# Designing a minibinder against CapF

A phenylalanine on a β-strand sits at the centre of this binding site, beside a hydrophobic patch bordered by lysines and arginines. It belongs to the target, the capsular polysaccharide assembling protein CapF C-terminal domain-containing protein from Candidatus Roizmanbacteria.

Target sequence, possibly a single domain: MKSVKLRQFTDHRGSLAENTLEKIMLESRHFFVSKSKPGTVRGNHYHKHKSEWFLVIKGECKLCLEDVVTKTGEERAITEKDNVLVHIGPNVAHVFVNTGSSELILLAFVNEVLDHQNPDTYEYKINL

Starting minibinder, 64 residues: GIENLSLRQKALLAAYEIALVMGETDDEEEISKRFEEILKRIFPGDEKAQKKFKKEFKENFGLN

Co-folded model of the target and the binder:
Amino acid sequence: MKSVKLRQFTDHRGSLAENTLEKIMLESRHFFVSKSKPGTVRGNHYHKHKSEWFLVIKGECKLCLEDVVTKTGEERAITEKDNVLVHIGPNVAHVFVNTGSSELILLAFVNEVLDHQNPDTYEYKINL
Amino acid sequence: GIENLSLRQKALLAAYEIALVMGETDDEEEISKRFEEILKRIFPGDEKAQKKFKKEFKENFGLN
């Protein structure tokens, strides 16, 4: 699983992300925020061209990945305390399961603008 | 610095900081106050950009 541990810096102007997060923001064109209740399953899709970077803002989840070409799967438990930015590239199907007792909040950056006519999103169910 | 960021990059930074606030508290009044403070700092003197960001944030909230 491709991920980078973030270091947090705080100054009088607020928190500014480390160089890695800044680079991702420079390459990103879109963002979204996902909230889900305990037990909710989100995702079950992949992209052919776009990349996404996810950060757990609040709560805890299980992230399940499957490469749709090789069928290689992996999973990882991630919490807000891990402070890791997870990269999900092309042809990697993904599922986030809220495994906590509170609301799960995810922030995502995407390197392509949202195009409703050509969303680059393909359904792919990962067996949990 | 923030001044060297494009408007798109400023929006992504604002989204990050606002998401962090939402992770810290469920108090809607506190979130609204800190939302405004973040926008005034990231888009100083640019009320048009602030208004546009508020619309974008609401549209992108809860998607996925």
């Amino acid at each position: 699983m491709k991920s980078v541990k973030l270091r947090q810096f705080t100054d009088h102007r607020g928190s500014l992300a480390e160089n890695t997060l800044e680079k991702i923001m420079l390459e990103s064109r879109h963002f979204f925020v996902s909230k889900s209740k305990p037990g909710t399953v989100r995702g079950n899709h992949y992209h052919k061209h776009k990349s996404e970077w996810f950060l757990v803002i609040k709560g805890e989840c299980k992230l399940c990945l499957e490469d749709v070409v090789t069928k290689t799967g992996e999973e990882r438990a991630i919490t807000e305390k891990d402070n890791v930015l997870v990269h999900i590239g092309p042809n990697v199907a993904h599922v986030f399961v809220n495994t906590g007792s509170s609301e799960l909040i995810l922030l995502a950056f995407v390197n392509e603008v949202l195009d409703h006519q050509n969303p680059d999103t393909y359904e792919y169910k990962i067996n949990l | 610095g923030i001044e060297n960021l494009s408007l798109r990059q400023k929006a992504l930074l604002a989204a990050y900081e606002i998401a962090l606030v939402m992770g810290e508290t469920d108090d809607e009044e506190e979130i609204s106050k800190r939302f405004e403070e973040i926008l005034k700092r990231i888009f100083p003197g640019d009320e048009k950009a602030q208004k546009k960001f508020k619309k974008e944030f609401k549209e992108n909230f809860g998607l996925n």

Every structure here is modelled, and every verdict on binding is a prediction drawn from those models, not a measurement.

That phenylalanine is target F31, and at the start the binder surrounds it with L12 and A15 from helix 1 and F53, E56, F57 and N60 from helix 3. Binder Y16 lies against target L21, L55 and L107, while binder N60 and G62 pair with the backbone of target V33. Below, residues belong to the binder unless marked as the target's.

1. What do F57M in helix 3 and N64T in the tail do? Predicted binding is weaker. F57 touches target F31 and V33, whereas methionine reaches only F31, and the shifted binder loses the contact between F53 and that ring. T64 gives up a faint contact. The aromatic ring may fill this space better, but the two changes are not separated.

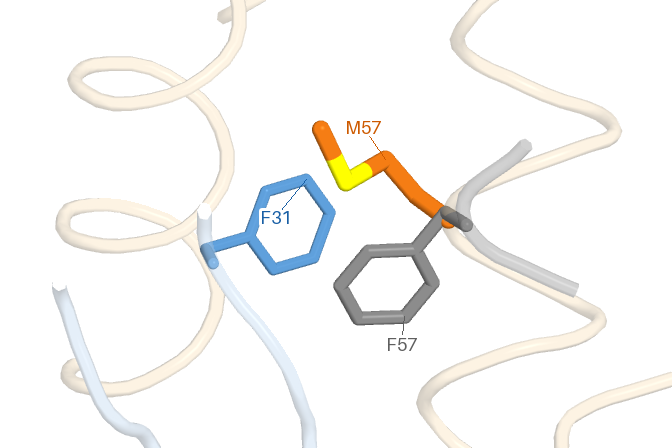
F57M beside target F31, with the old side chain gray, the new one orange and the target residue blue. Only one of the repeated predictions is pictured each time, with dashes for its possible hydrogen bonds; the text counts only contacts that most of the models share.

2. How do R8S in helix 1, R41Y in helix 2 and G62M in the tail fare? They weaken predicted binding. Serine loses the arginine's contact with target R29, and position 41 stays off the interface. M62 keeps its backbone bond and adds contact with target F32, but the binder moves and E56 leaves target F31.

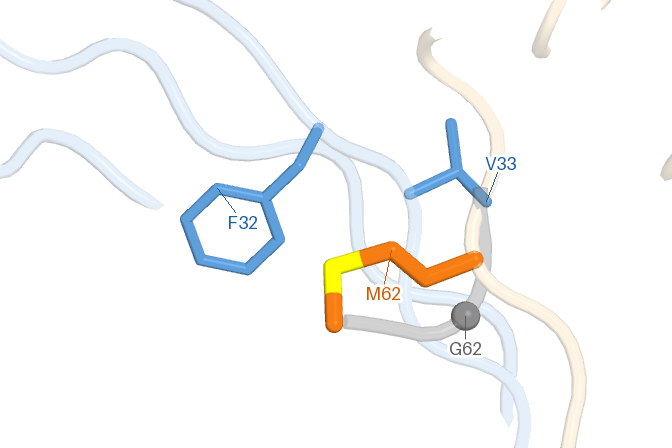
G62M with target F32 and V33.

3. What happens with L12W alone, in helix 1? Binding is predicted to be weaker. Leucine fits among target M25, S28, F31 and F109; tryptophan trades target S28 and F31 for L21. The binder shifts and Y16 loses target L21, suggesting that the large ring displaces its neighbours.

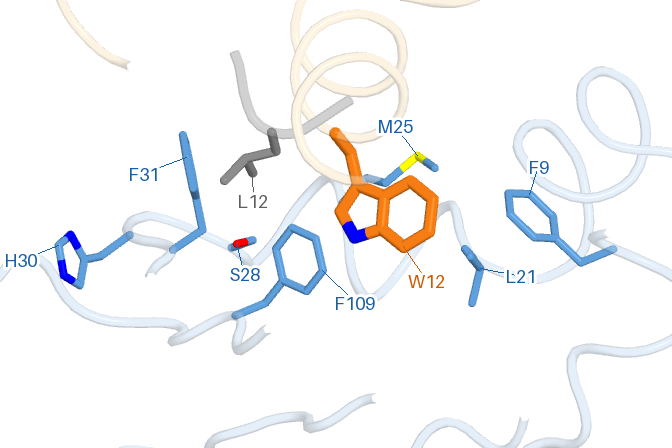
L12W among target L21, M25, S28, F31 and F109.

4. What about I18V in helix 1, with G62N and N64Q in the tail? Predicted binding is much stronger, and all three enter the working design. N64 only grazes target R42 and H45, while Q64 makes a backbone hydrogen bond to that arginine. N62 keeps the pairing with target V33, and position 18 has no lasting contact. A better anchored tail is a plausible cause, though no single change can claim the gain.

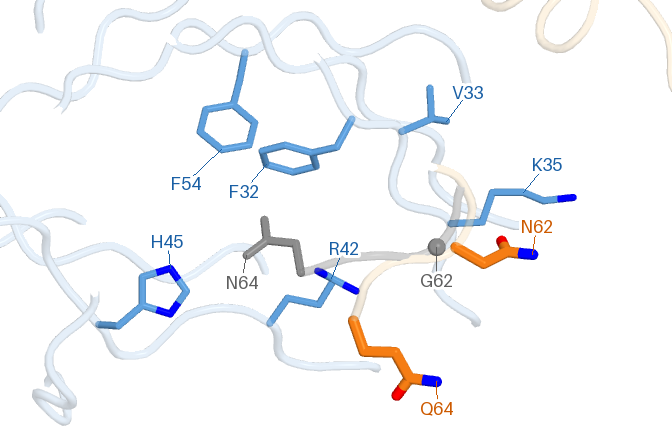
N64Q and G62N near target V33, K35, R42 and H45.

5. Where do L12N and Y16L in helix 1, plus E36D in helix 2, lead? To much weaker predicted binding. N12 bonds to the backbone of target S28 but sheds most of leucine's packing. In a shifted pose, L16 exchanges target L21, L55 and L107 for L6, M25 and F109. Position 36 is off the interface, so suspicion falls on helix 1.

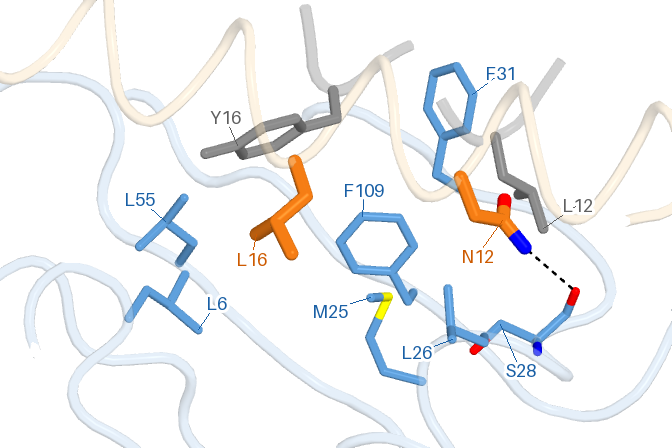
L12N and Y16L with target L6, M25, S28, L55 and F109.

6. Do L12Y and L20A in helix 1, with L63M in the tail, help or hurt? Predicted binding is far weaker. Like tryptophan, Y12 reaches target L21 and abandons target F31, again hinting at too much bulk. The binder moves, and D26 loses its salt bridge to target K58. M63 meets target K35, while position 20 remains marginal.

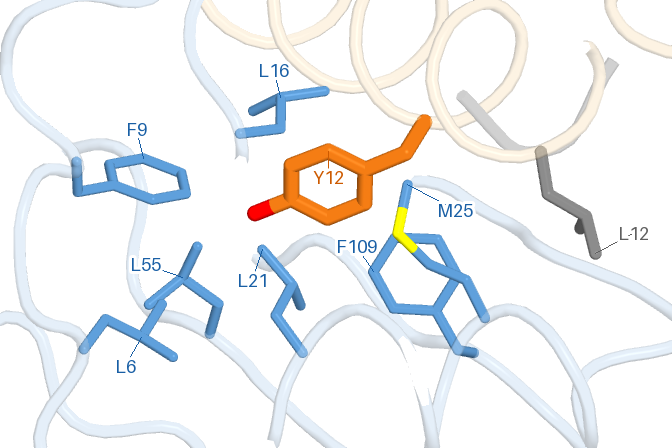
L12Y among target L21, M25 and F109.

7. What follows from A11L in helix 1 and E56D in helix 3? Modelled binding weakens sharply. A11 brushes target F31 and E56 rests against it, but neither replacement holds any contact, and F53 loses the ring too. Aspartate, one carbon shorter than glutamate, may simply fail to reach.

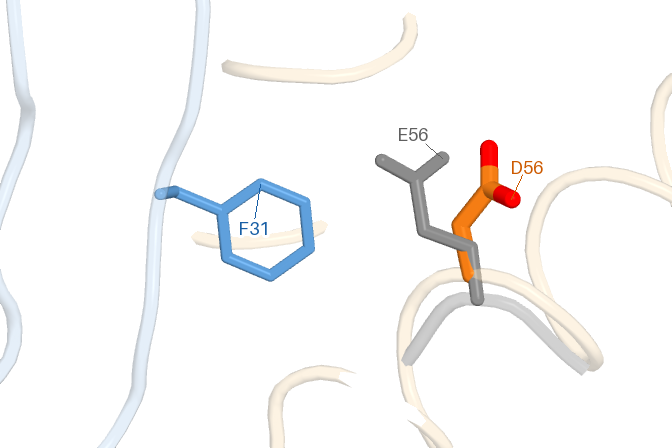
E56D beside target F31.

8. How does helix 1 take L13I with Y16G? Predicted binding is much weaker. Beforehand, L13 touches target M25 and Y16 spans three target leucines; afterwards, the binder cannot be placed reliably, so its contacts are unknown. Glycine removes the ring and tends to destabilize helices, making it the likelier cause.

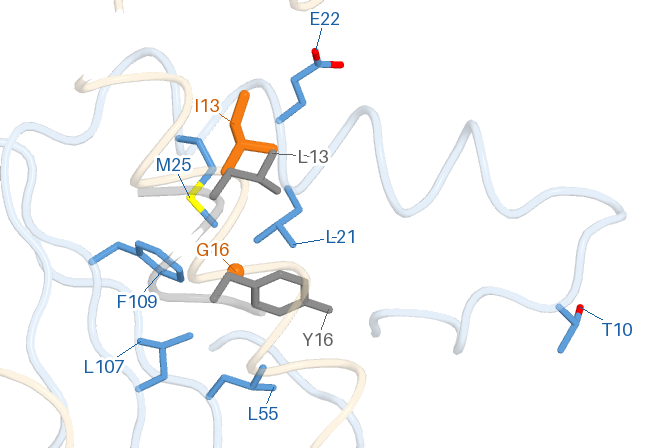
Y16G and L13I with target L21, M25, L55 and L107.

9. What does Y16L do by itself? It leaves predicted binding far weaker. Leucine touches only target F109, in place of target L21, L55 and L107. The binder shifts, and N60 loses its bond to the backbone of target F31. This isolated change suggests that being hydrophobic is not enough here: the patch seems to need tyrosine's reach and broad face.

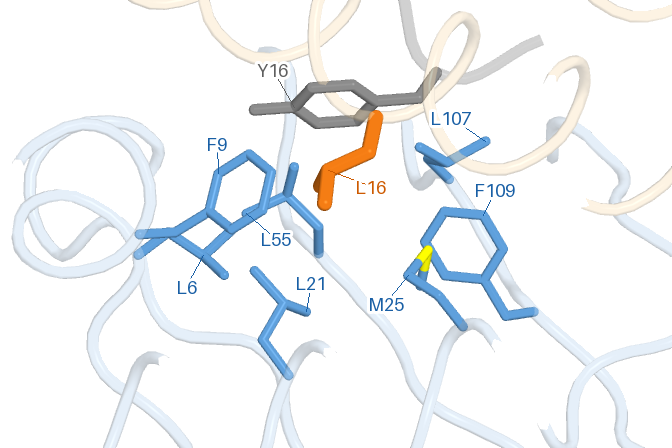
Y16L among target L21, L55, L107 and F109.

10. And L63G, in the tail? Predicted binding is stronger, so glycine joins the working design. Leucine only skims target F32 and V33, and glycine is just as loosely placed near target K35 and R42. In the resulting model, however, N62 and Q64 both pair with the backbone of target K35. Glycine's flexibility may let its neighbours settle along the strand.

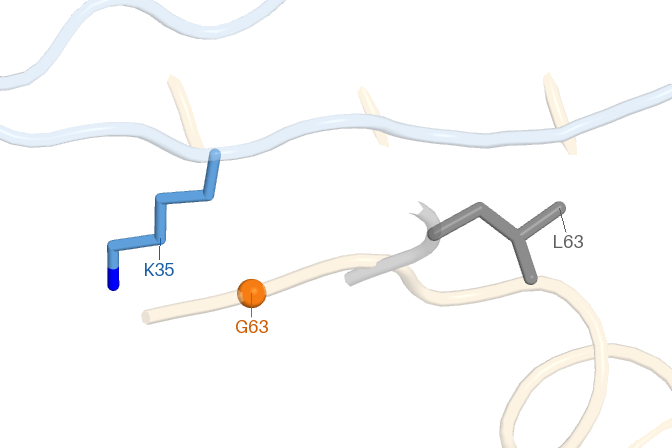
L63G near target K35.

11. What if Y16L comes with the tail reversions G63L and Q64N? The prediction is much weaker binding. L16 touches target L21 and F109 but misses target L55 and L107. Although L63 meets target F32, position 64 loses its backbone pairing with target K35, and N62 its pairing with target V33. Both the patch and the strand appear to suffer.

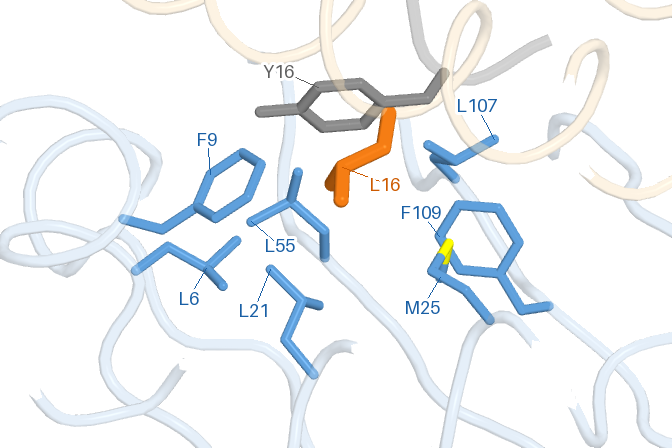
Y16L with target L21, M25, L55, L107 and F109.

12. What is the effect of L13P in helix 1? Predicted binding weakens. Proline touches target M25 just as leucine does, and the only loss is the contact of L12 with target H30. The contacts explain little, but proline lacks a backbone amide hydrogen and probably strains the helix.

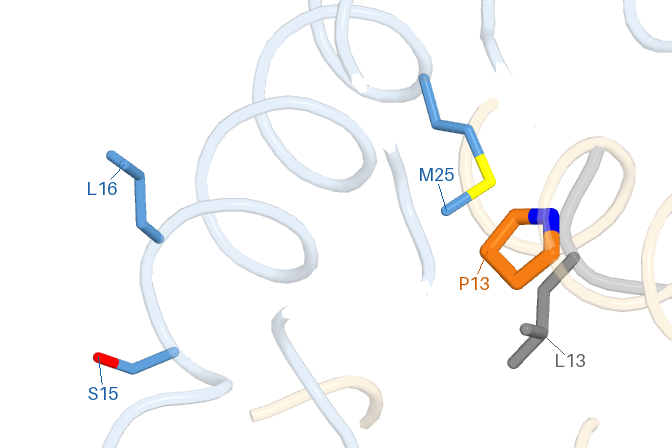
L13P near target S15, L16 and M25.

13. How do L13E and A15L in helix 1 combine with N62D in the tail? They give much weaker predicted binding. No dependable pose emerges to compare with the old one, where L13 meets target M25, A15 meets target F31 and N62 follows the strand. A charge beside the methionine or crowding at the phenylalanine could be responsible, but the cause is unresolved.

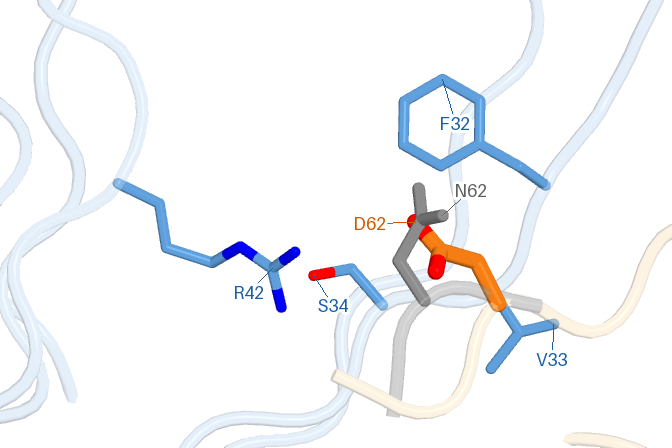
N62D with target F32, V33, S34 and R42.

14. What comes of pairing L12N with N62D? Binding is predicted to be stronger, and the working design takes both. N12 gives up target H30 and F31 but still touches target M25 and F109, and it hydrogen-bonds to the backbone of target M25 and S28. D62 keeps the strand pairing and replaces a backbone bond to target R42 with a salt bridge. Q9 also gains a bond to the backbone of target L26. Either change could supply the gain, and their companions probably account for the losses in steps 5 and 13.

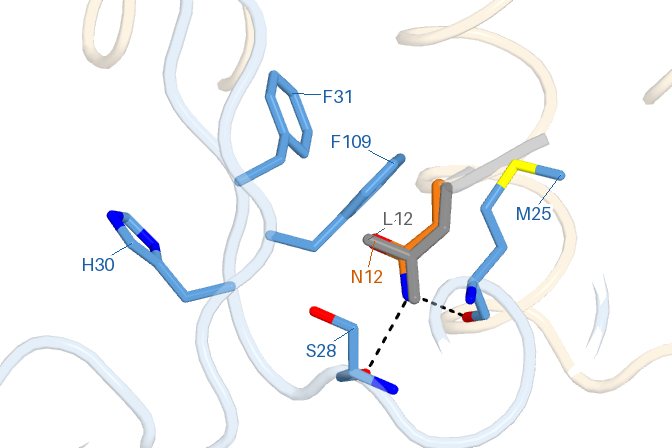
L12N among target M25, S28, H30, F31 and F109.

15. What do F53W in helix 3 and G63Q in the tail bring? Far weaker predicted binding. F53 rests on target F31, whereas tryptophan finds no stable contact, and Q63, like glycine, only grazes the target. As the binder shifts, E56 leaves target F31 and D26 parts from target K58. An oversized ring, a stiffer tail or both may be at fault.

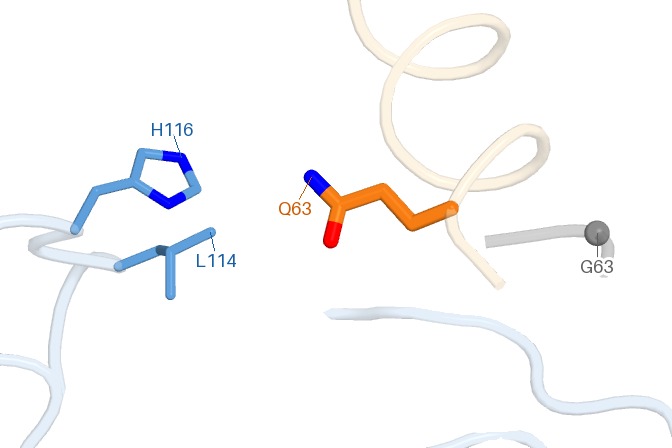
G63Q near target L114 and H116.

16. How does the design respond to N12D and M22F in helix 1? Its predicted binding is weaker. D12 keeps its packing and bonds to target S28, but the bonds to the target backbone from positions 12 and 9 disappear. Position 22 stays peripheral. Asparagine's side chain can donate hydrogen bonds to backbone carbonyls and aspartate's cannot, which may explain the difference.

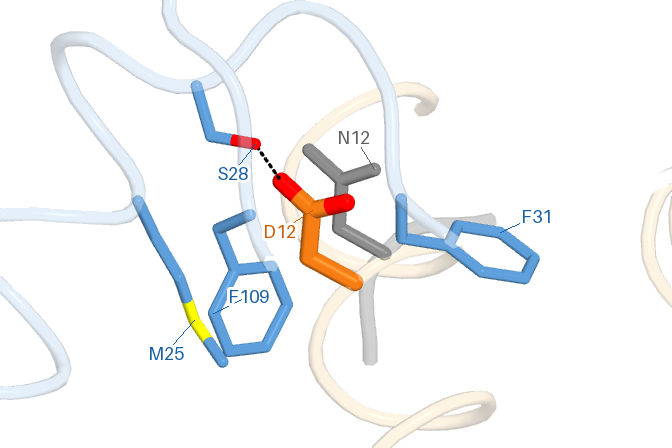
N12D with target M25, S28, F31 and F109.

17. What about L5F in the opening loop, with L13A in helix 1? Predicted binding is essentially unchanged, and neither is kept. F5 firms up a faint contact with target L26, to no evident net benefit. Position 13 now only brushes target M25 with either side chain, so helix-friendly alanine seems an adequate substitute.

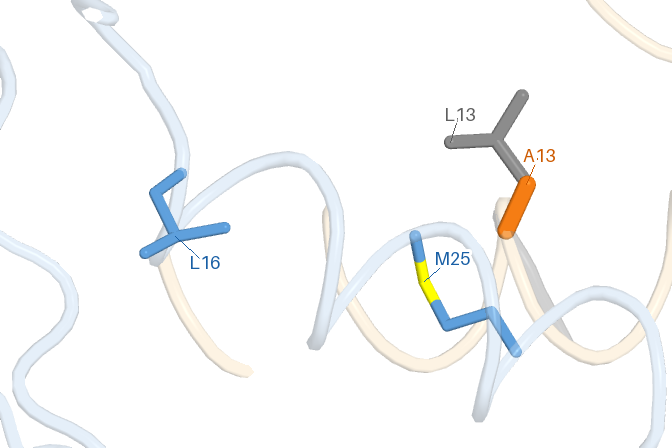
L13A beside target L16 and M25.

18. Where do L13R and A19I in helix 1, with E56Y in helix 3, take the design? Predicted binding becomes much weaker. R13 makes fuller contact with target M25, I19 adds target V33 and I105 to alanine's partners, and Y56 still meets target F31. Yet Y16 loses target L55, F53 loses target F31 and F57 loses target V33. The larger side chains may win their contacts by pushing these aromatic residues aside.

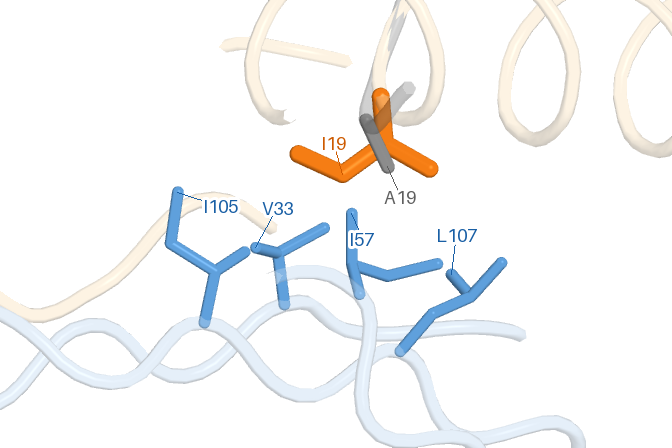
A19I among target V33, I57, I105 and L107.

19. What results from E56G and F57A in helix 3, with Q64D in the tail? Binding is predicted to be far weaker. Both helix positions let go of target F31, and position 57 of target V33 as well. D64 swaps backbone pairing with target K35 for a salt bridge to target R42, which apparently cannot make up for the missing packing.

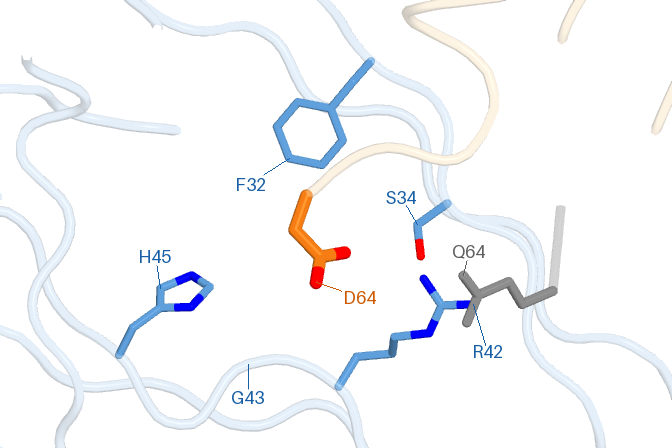
Q64D near target F32, S34, R42 and H45.

The best design is the one from step 14. It carries L12N, I18V, G62D, L63G and N64Q relative to the start, its predicted binding is much stronger, and its interface is modelled with confidence.

Final sequence: GIENLSLRQKANLAAYEVALVMGETDDEEEISKRFEEILKRIFPGDEKAQKKFKKEFKENFDGQ

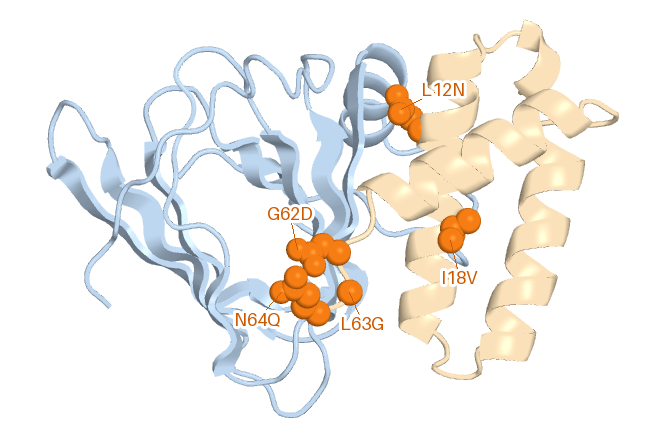
The final complex, with the target pale blue, the binder pale orange and side chains that differ from the start as orange spheres.

The predictions favor a binder that encloses target F31 with A15, F53, E56 and F57, lays Y16 across target L21, M25, L55 and L107, and keeps a small A19 against target I57 and L107. Tyrosine at 16 has direct support from a single change, while the others are inferred from contacts and combined changes. At position 12, leucine is serviceable, but the preferred design uses asparagine to bond with the target backbone. The favored tail pairs with the backbone of target V33 and K35 through N60, D62 and Q64, with a flexible glycine at 63. At the edges, acidic D62 and D26 meet target R42 and K58.

The predictions disfavor large rings at 12, proline at 13, shorter side chains at 16, and combinations that trim or enlarge the residues around target F31. They also caution against gaining a contact at the expense of that core packing.